Engineer: The target is a bacterial toxin of the BrnT family. Its site spans strands, helices and loops, and the binder is a helical minibinder of 66 residues.

Target sequence: MQFEWDEAKNLENVRKHEIDFADVPEIFEGPMLIELDERFNYGEDRWFGIGLLGNGVAVVVWIERQNDVIRIISARRANRHERQRLKQYLSY

Starting binder: NNLSSAEKRRIYLLKARSYVQHDVGFYQFYVREASRDGDAKALAEHQGYYEKAKRTLKKIEEKLAQ

In silico complex, binder last:
């Protein structure tokens, strides 16, 4: 699995959320709660995931690209509700 | 490194299915617990997540069938 992103979007994400997309692949190595947001008119599925990043919980949005490439769209720290969803999942 | 584009996509979809299958079981468990406890708010919340996870799984399975 390979990862890509727009560097301008990454710089914005670092400024807003203090998360560098270069660190985001770690989330895909662990357990994740995943949702798929299909938009019929766009031809590419958008994915939403809650997972582990460092010692905390993060939310990542990505697009599946051809050739098994993950295009990272955004990443932020999880809010309290999202952390609780993952914590219950990890206790299961 | 010589996997076709279709093979790489299938591997990704199989991984995604595995994650979401686990999520479905996880949410079903908490729906059952909330129902047993009579906790209407927890029931509605976890039922919503459960139904969404099943829709996600169905979409992944449809993509794998193509």
């Amino acid at each position: 699995m390979q990862f890509e992103w727009d560097e301008a979007k990454n710089l914005e994400n670092v400024r807003k959320h203090e998360i560098d997309f270069a660190d985001v692949p770690e989330i895909f190595e662990g357990p994740m709660l995943i949702e798929l947001d299909e938009r019929f008119n766009y031809g590419e599925d958008r994915w939403f995931g809650i997972g582990l990043l460092g010692n905390g919980v993060a939310v990542v949005v990505w697009i599946e690209r051809q050739n098994d490439v993950i295009r990272i769209i955004s990443a932020r720290r999880a809010n309290r509700h999202e952390r609780q969803r993952l914590k219950q999942y990890l206790s299961y | 490194n010589n996997l076709s584009s279709a093979e790489k996509r299938r591997i990704y979809l199989l991984k995604a299915r595995s994650y979401v299958q686990h999520d479905v079981g996880f949410y079903q468990f908490y729906v059952r617990e909330a129902s047993r406890d009579g906790d209407a708010k927890a029931l509605a919340e976890h039922q919503g997540y459960y139904e969404k996870a099943k829709r996600t799984l169905k979409k992944i399975e449809e993509k794998l069938a193509q």

Analyst: However plausible they look, the structures and binding effects here are all computed, not measured.

Engineer: Would you keep the binder's Phe26Met mutant or drop it?

Analyst: Either way; predicted binding doesn't shift. In helix 1, phenylalanine rests against target Gln88, Tyr89 and Tyr92, and methionine retains both tyrosines, which may suffice. The start remains the incumbent, the best design so far, on which each swap is made.

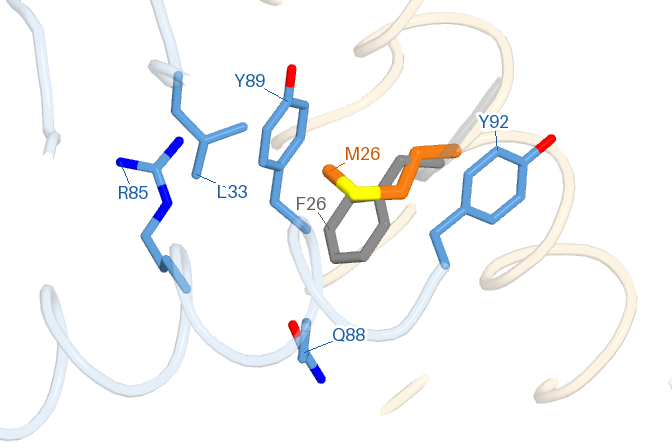
Phe26Met, with the old side chain gray, the new one orange, and target residues including Gln88, Tyr89 and Tyr92 blue. Dashes in these pictures mark polar contacts in a single prediction; the text follows the consensus of the predictions, so the two can differ.

Engineer: Does Lys8Ala strengthen the modelled hold on the target?

Analyst: No, predicted binding stays roughly where it was. Both side chains touch target Asp68 from helix 1, so the charge seems dispensable. Binder Tyr30 also gains a hydrogen bond to the target's Gln88 backbone.

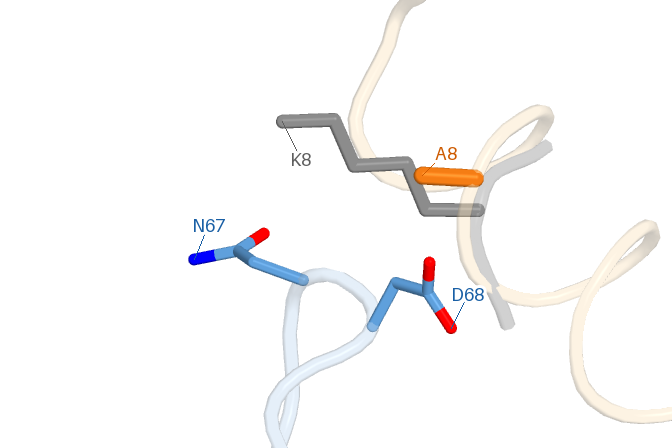
Lys8Ala beside target Asn67 and Asp68.

Engineer: Tell me whether Thr56Arg gains or loses predicted affinity.

Analyst: It loses predicted affinity. Threonine in helix 2 nestles against target Glu35 and Leu36, hydrogen-bonding to the latter's backbone. Arginine cannot be placed reliably and may be too long to sit against this strand.

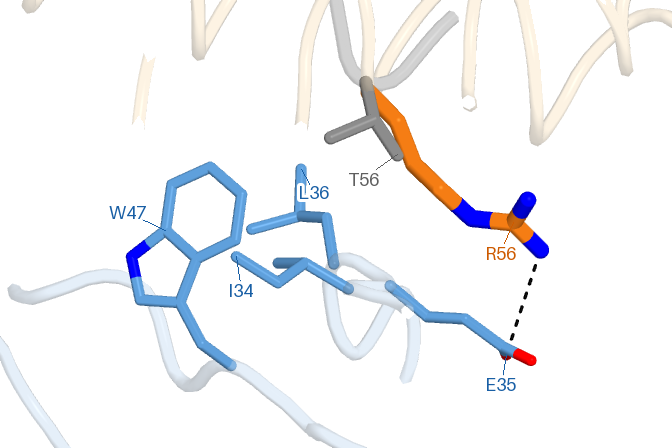
Thr56Arg with target Glu35, Leu36 and Trp47.

Engineer: Would you keep Tyr49Lys?

Analyst: It makes little difference to computed binding, so the incumbent stays. This helix 2 tyrosine hydrogen-bonds to target His81 and leans on Arg85. Lysine's position is uncertain, so the contacts don't explain the tolerance.

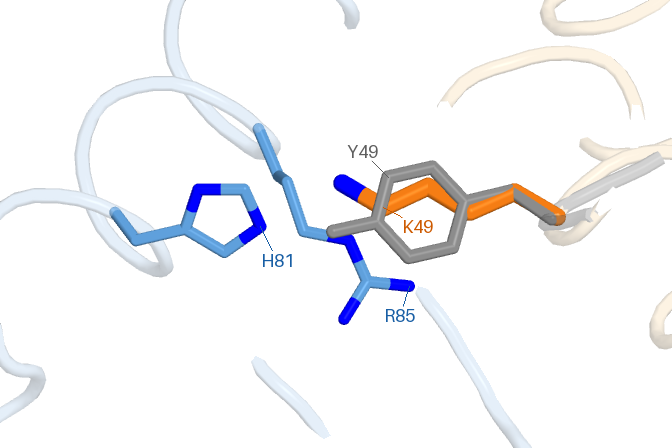
Tyr49Lys, overlaid on the earlier pose, near target His81 and Arg85.

Engineer: Does Lys52Tyr tighten the predicted grip?

Analyst: No, modelled binding gets weaker. Lysine in helix 2 forms a salt bridge with target Glu35. Tyrosine has no dependable placement, and the missing charge is a likely cause.

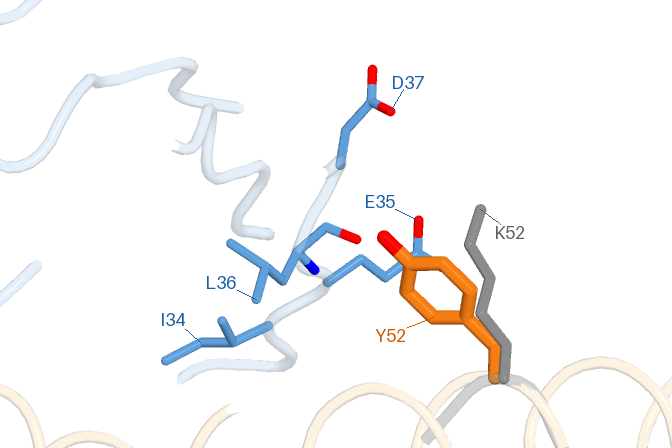
Lys52Tyr, overlaid on the earlier pose, near target Glu35 and Asp37.

Engineer: Does computed affinity rise or fall with Lys63Tyr?

Analyst: It falls. This lysine, late in helix 2, pairs with target Asp45. Tyrosine's position is unresolved, but a neutral ring cannot replace a salt bridge.

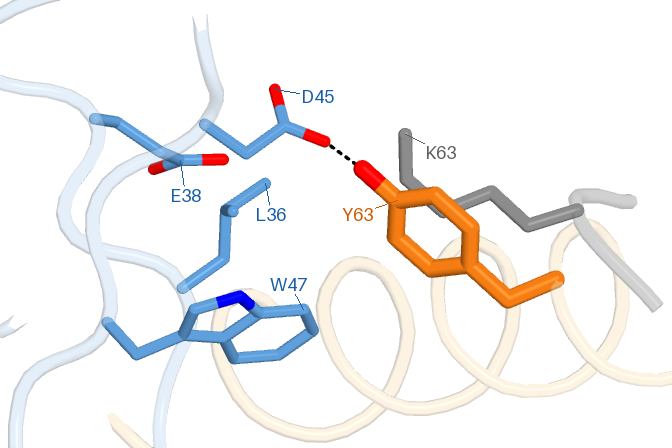
Lys63Tyr near target Asp45 and Trp47.

Engineer: Keep or drop Asp23Gln?

Analyst: Keep it; predicted binding improves greatly, and this becomes the incumbent. Aspartate in helix 1 only grazes target Leu33, Ile34 and Tyr89. Glutamine packs against Leu33 and Tyr89 and hydrogen-bonds to the Ile34 backbone. Its longer, neutral side chain probably reaches the strand without burying a charge. Elsewhere, binder Ser5, Arg9 and Tyr12 gain interactions with target Asp68, Asn67 and Glu64, respectively.

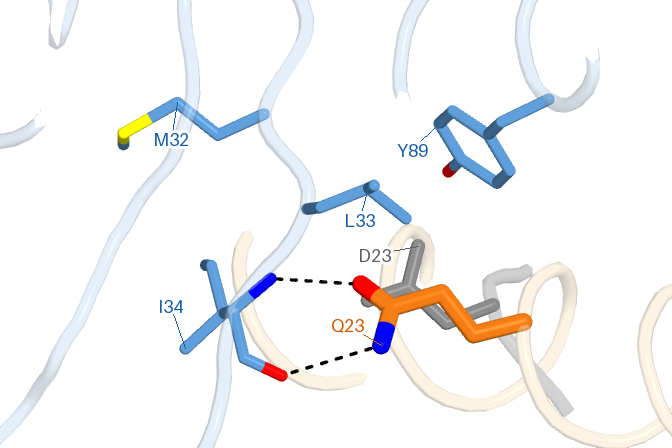
Asp23Gln among target Leu33, Ile34 and Tyr89.

Engineer: Does Lys59Val strengthen that design's modelled hold?

Analyst: No, predicted binding weakens. From helix 2, lysine lies along target Leu36 and Trp47 and forms a salt bridge with Asp45. Valine reaches only Trp47, and binder Lys63 loses its packing against target Asp45. Length and charge both seem useful.

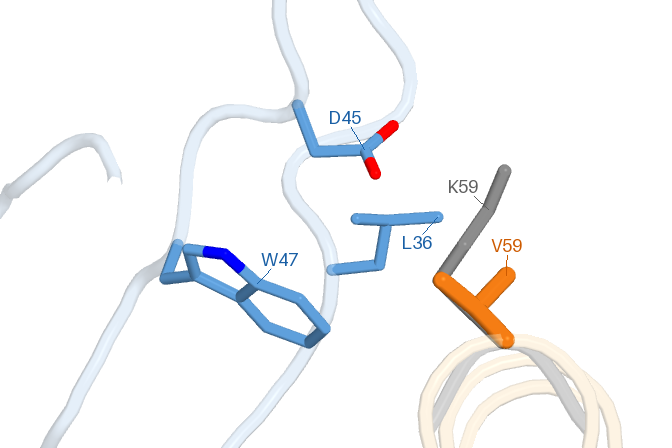
Lys59Val with target Leu36, Asp45 and Trp47.

Engineer: Tell me which way Gln23Gly moves predicted affinity.

Analyst: Sharply down. Glycine gives up the hydrogen bond to target Ile34 and the packing against Leu33, and scarcely reaches Tyr89. It may also loosen the helix. A new bond from binder His22 to the target's Tyr89 backbone doesn't compensate.

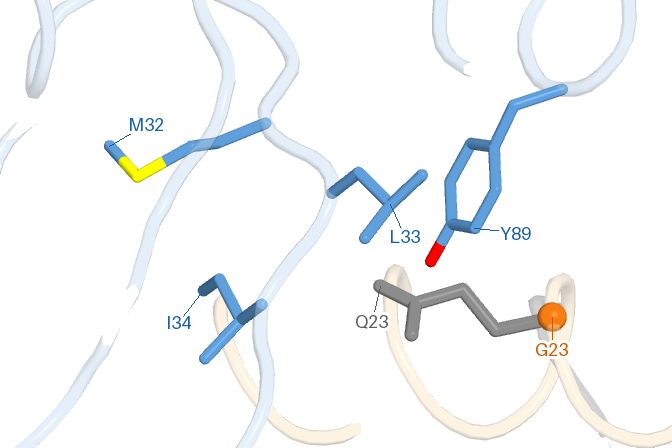
Gln23Gly among target Leu33, Ile34 and Tyr89.

Engineer: Is Tyr19Val one to keep?

Analyst: Drop it; computed binding suffers. This helix 1 tyrosine hydrogen-bonds to the target's Gly30 backbone, touches Pro31, and bonds through its own backbone to target Tyr89. Valine touches only target Ile34, probably lacking the reach for that loop. Several other contacts also rearrange.

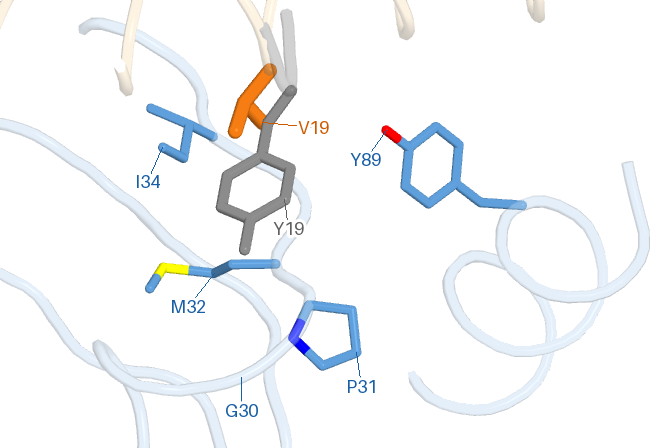
Tyr19Val near target Gly30, Pro31 and Ile34.

Engineer: Does Tyr27Trp strengthen modelled binding?

Analyst: No, it is predicted to get far weaker. Tyrosine in helix 1 hydrogen-bonds to target Arg85. Tryptophan has no trustworthy placement; its greater bulk and missing hydroxyl may both count against it.

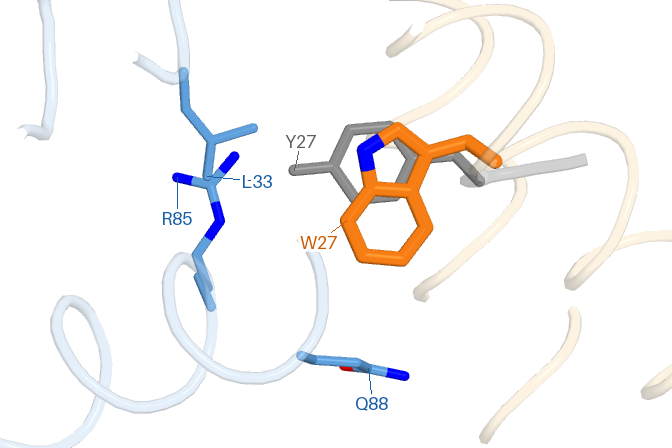
Tyr27Trp near target Leu33, Arg85 and Gln88.

Engineer: Does the Lys8His mutant gain or lose computed affinity?

Analyst: It loses a great deal. Histidine still touches target Asp68 and adds a hydrogen bond to it, while binder Ser5 loses its own. Since alanine is tolerated in the starting design, interference from the ring seems likelier than a need for charge.

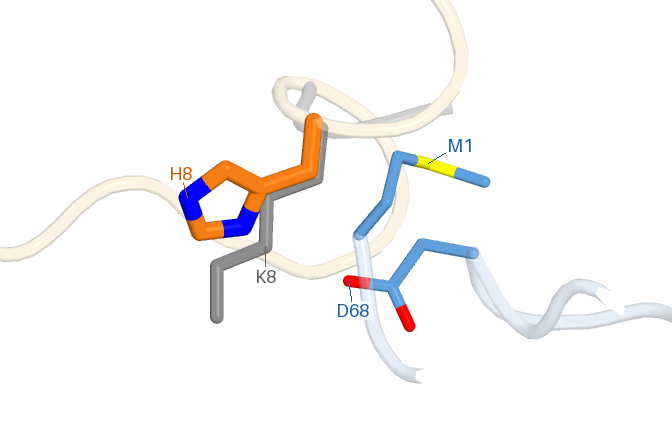
Lys8His with target Met1 and Asp68.

Engineer: Would you keep or drop Arg9Ala?

Analyst: Drop it; predicted binding declines. Both residues touch target Asn67 from helix 1, so the contacts don't explain it. Arginine's charge may suit nearby target Glu64 and Asp68.

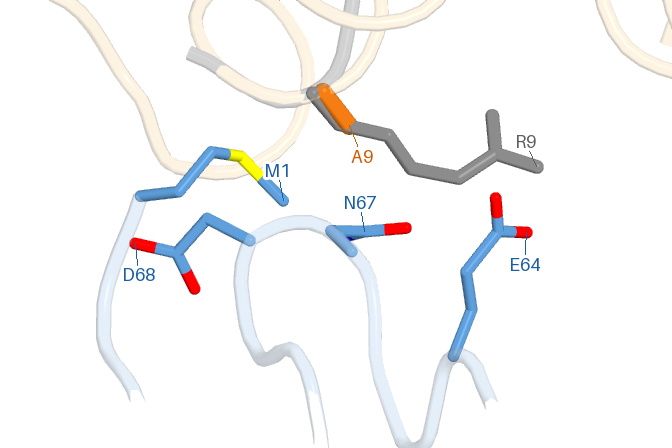
Arg9Ala near target Glu64, Asn67 and Asp68.

Engineer: Does Arg9Thr give a firmer predicted hold?

Analyst: No, a much weaker one. Threonine only brushes target Asn67 and Asp68, and binder Ser5 loses contact with both. Beyond removing the charge, this branched side chain may disturb the start of the helix.

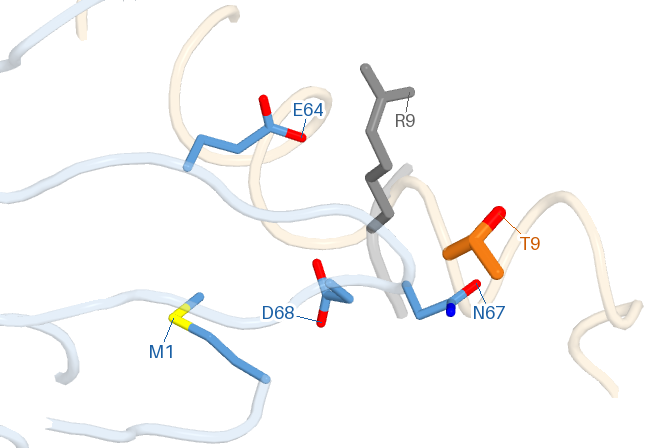
Arg9Thr near target Glu64, Asn67 and Asp68.

Engineer: Tell me whether Tyr12Phe gains or loses modelled affinity.

Analyst: It is expected to lose heavily. The helix 1 ring still sits against target Met1 and Ile70 and now meets Phe28, but the hydrogen bonds to target Trp62 and Glu64 vanish. That points to the hydroxyl, the only group removed.

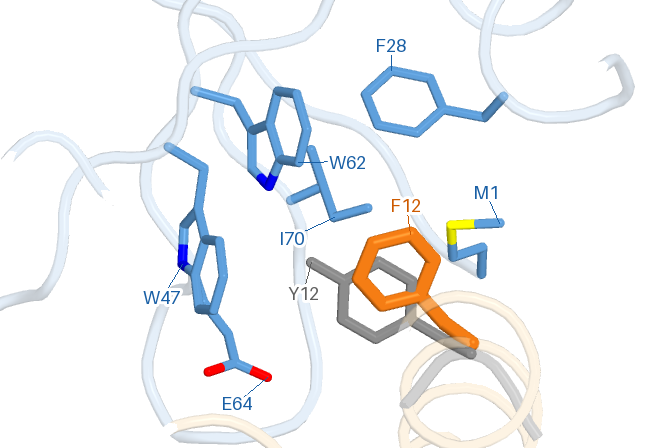
Tyr12Phe among target Met1, Trp62, Glu64 and Ile70.

Engineer: Would you keep Phe26Met on the current incumbent?

Analyst: Keep it; predicted binding improves, making this the new incumbent. Methionine retains target Gln88, Tyr89 and Tyr92, while binder Tyr19, His22 and Tyr30 gain interactions with target Met32, Tyr89 and Gln88, respectively. The same swap is neutral in the starting design, so its flexibility may help neighbours settle only once binder Gln23 is present.

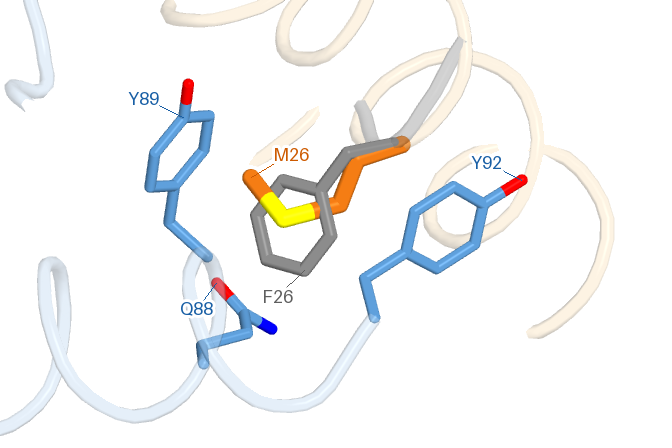
Phe26Met against target Gln88, Tyr89 and Tyr92.

Engineer: Does Ser5Thr strengthen the computed grip?

Analyst: No, predicted binding holds about level, so serine stays. Early in helix 1, threonine still touches target Asp68 but loses the hydrogen bond to it and the contact with Asn67. Neither appears essential.

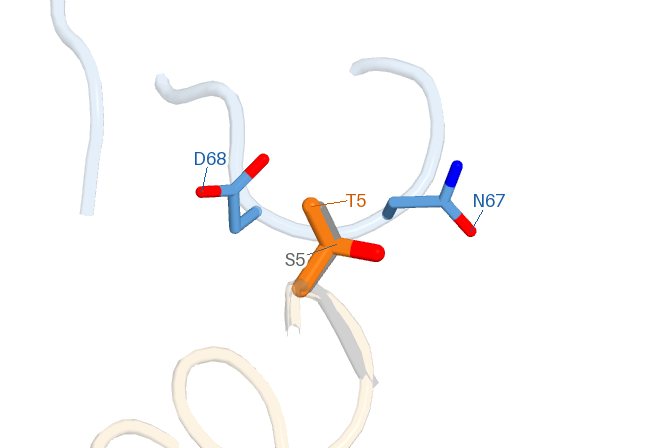
Ser5Thr beside target Asn67 and Asp68.

Engineer: Does Lys59Arg raise or lower predicted affinity?

Analyst: Neither; it is about unchanged, and lysine stays. Arginine preserves the salt bridge to target Asp45 and the packing against Leu36 and Trp47, suggesting that either long, positive side chain serves.

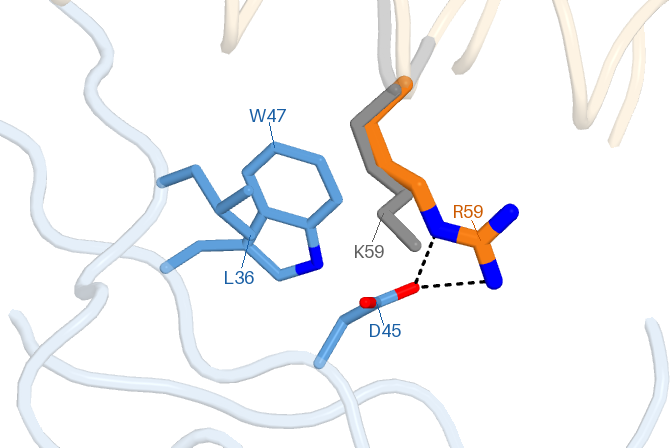
Lys59Arg with target Leu36, Asp45 and Trp47.

Engineer: Keep or drop Tyr49Ala?

Analyst: Drop it; modelled binding suffers. Alanine loses target His81 and Arg85 and makes no lasting contact. Binder Tyr27 and His46 also lose hydrogen bonds to target Arg85 and Gln88, though binder Gly25 gains one to target Tyr92. With lysine tolerated in the starting design, reach may matter more than the ring.

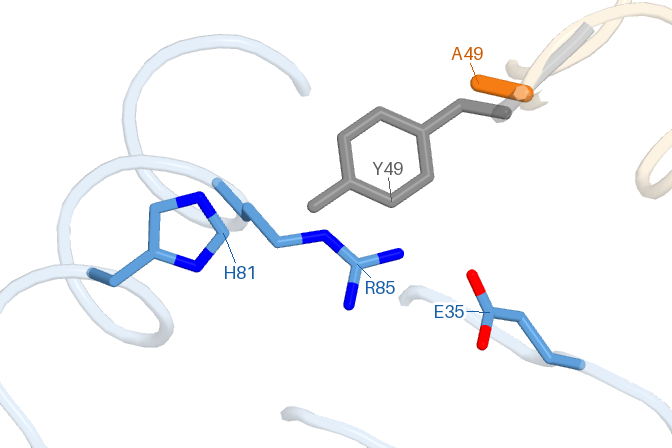
Tyr49Ala near target Glu35, His81 and Arg85.

Engineer: Which design is best overall?

Analyst: Asp23Gln+Phe26Met, which is predicted to bind far better than the start and has a confidently modelled interface.

Final binder: NNLSSAEKRRIYLLKARSYVQHQVGMYQFYVREASRDGDAKALAEHQGYYEKAKRTLKKIEEKLAQ

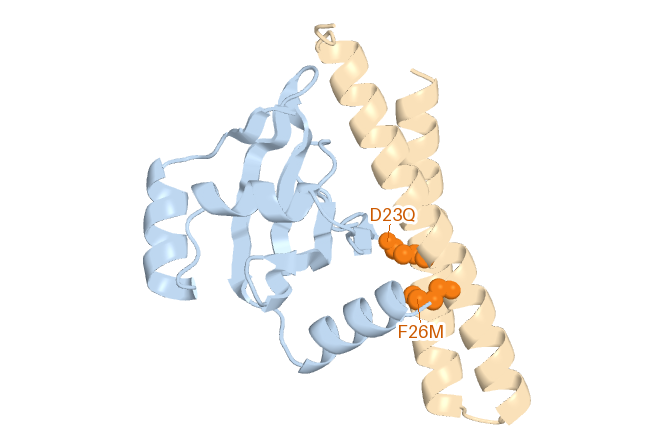
The final complex, with the target pale blue, the binder pale orange, and the Asp23Gln+Phe26Met side chains as orange spheres.

Engineer: What does this target want from a binder?

Analyst: On helix 1, the predictions favor side chains that combine packing with hydrogen bonding: Gln23 against the target's Leu33 and Ile34 strand, Tyr12 reaching target Trp62 and Glu64, and Tyr19 reaching target Gly30. They also favor binder Tyr27 for its bond to target Arg85, arginine at position 9 and, alongside Gln23, methionine at 26.

On helix 2, they favor compact Thr56 against the target's Leu36 backbone, a long side chain at 49, and positive residues at 52, 59 and 63 facing target Glu35 and Asp45.

They leave room for threonine at binder position 5, alanine at 8 and arginine at 59. They disfavor histidine at 8, extra bulk at 27 or 56, removing the hydroxyl at 12, short side chains at 9, 19, 23 or 49, and giving up the salt bridges of helix 2.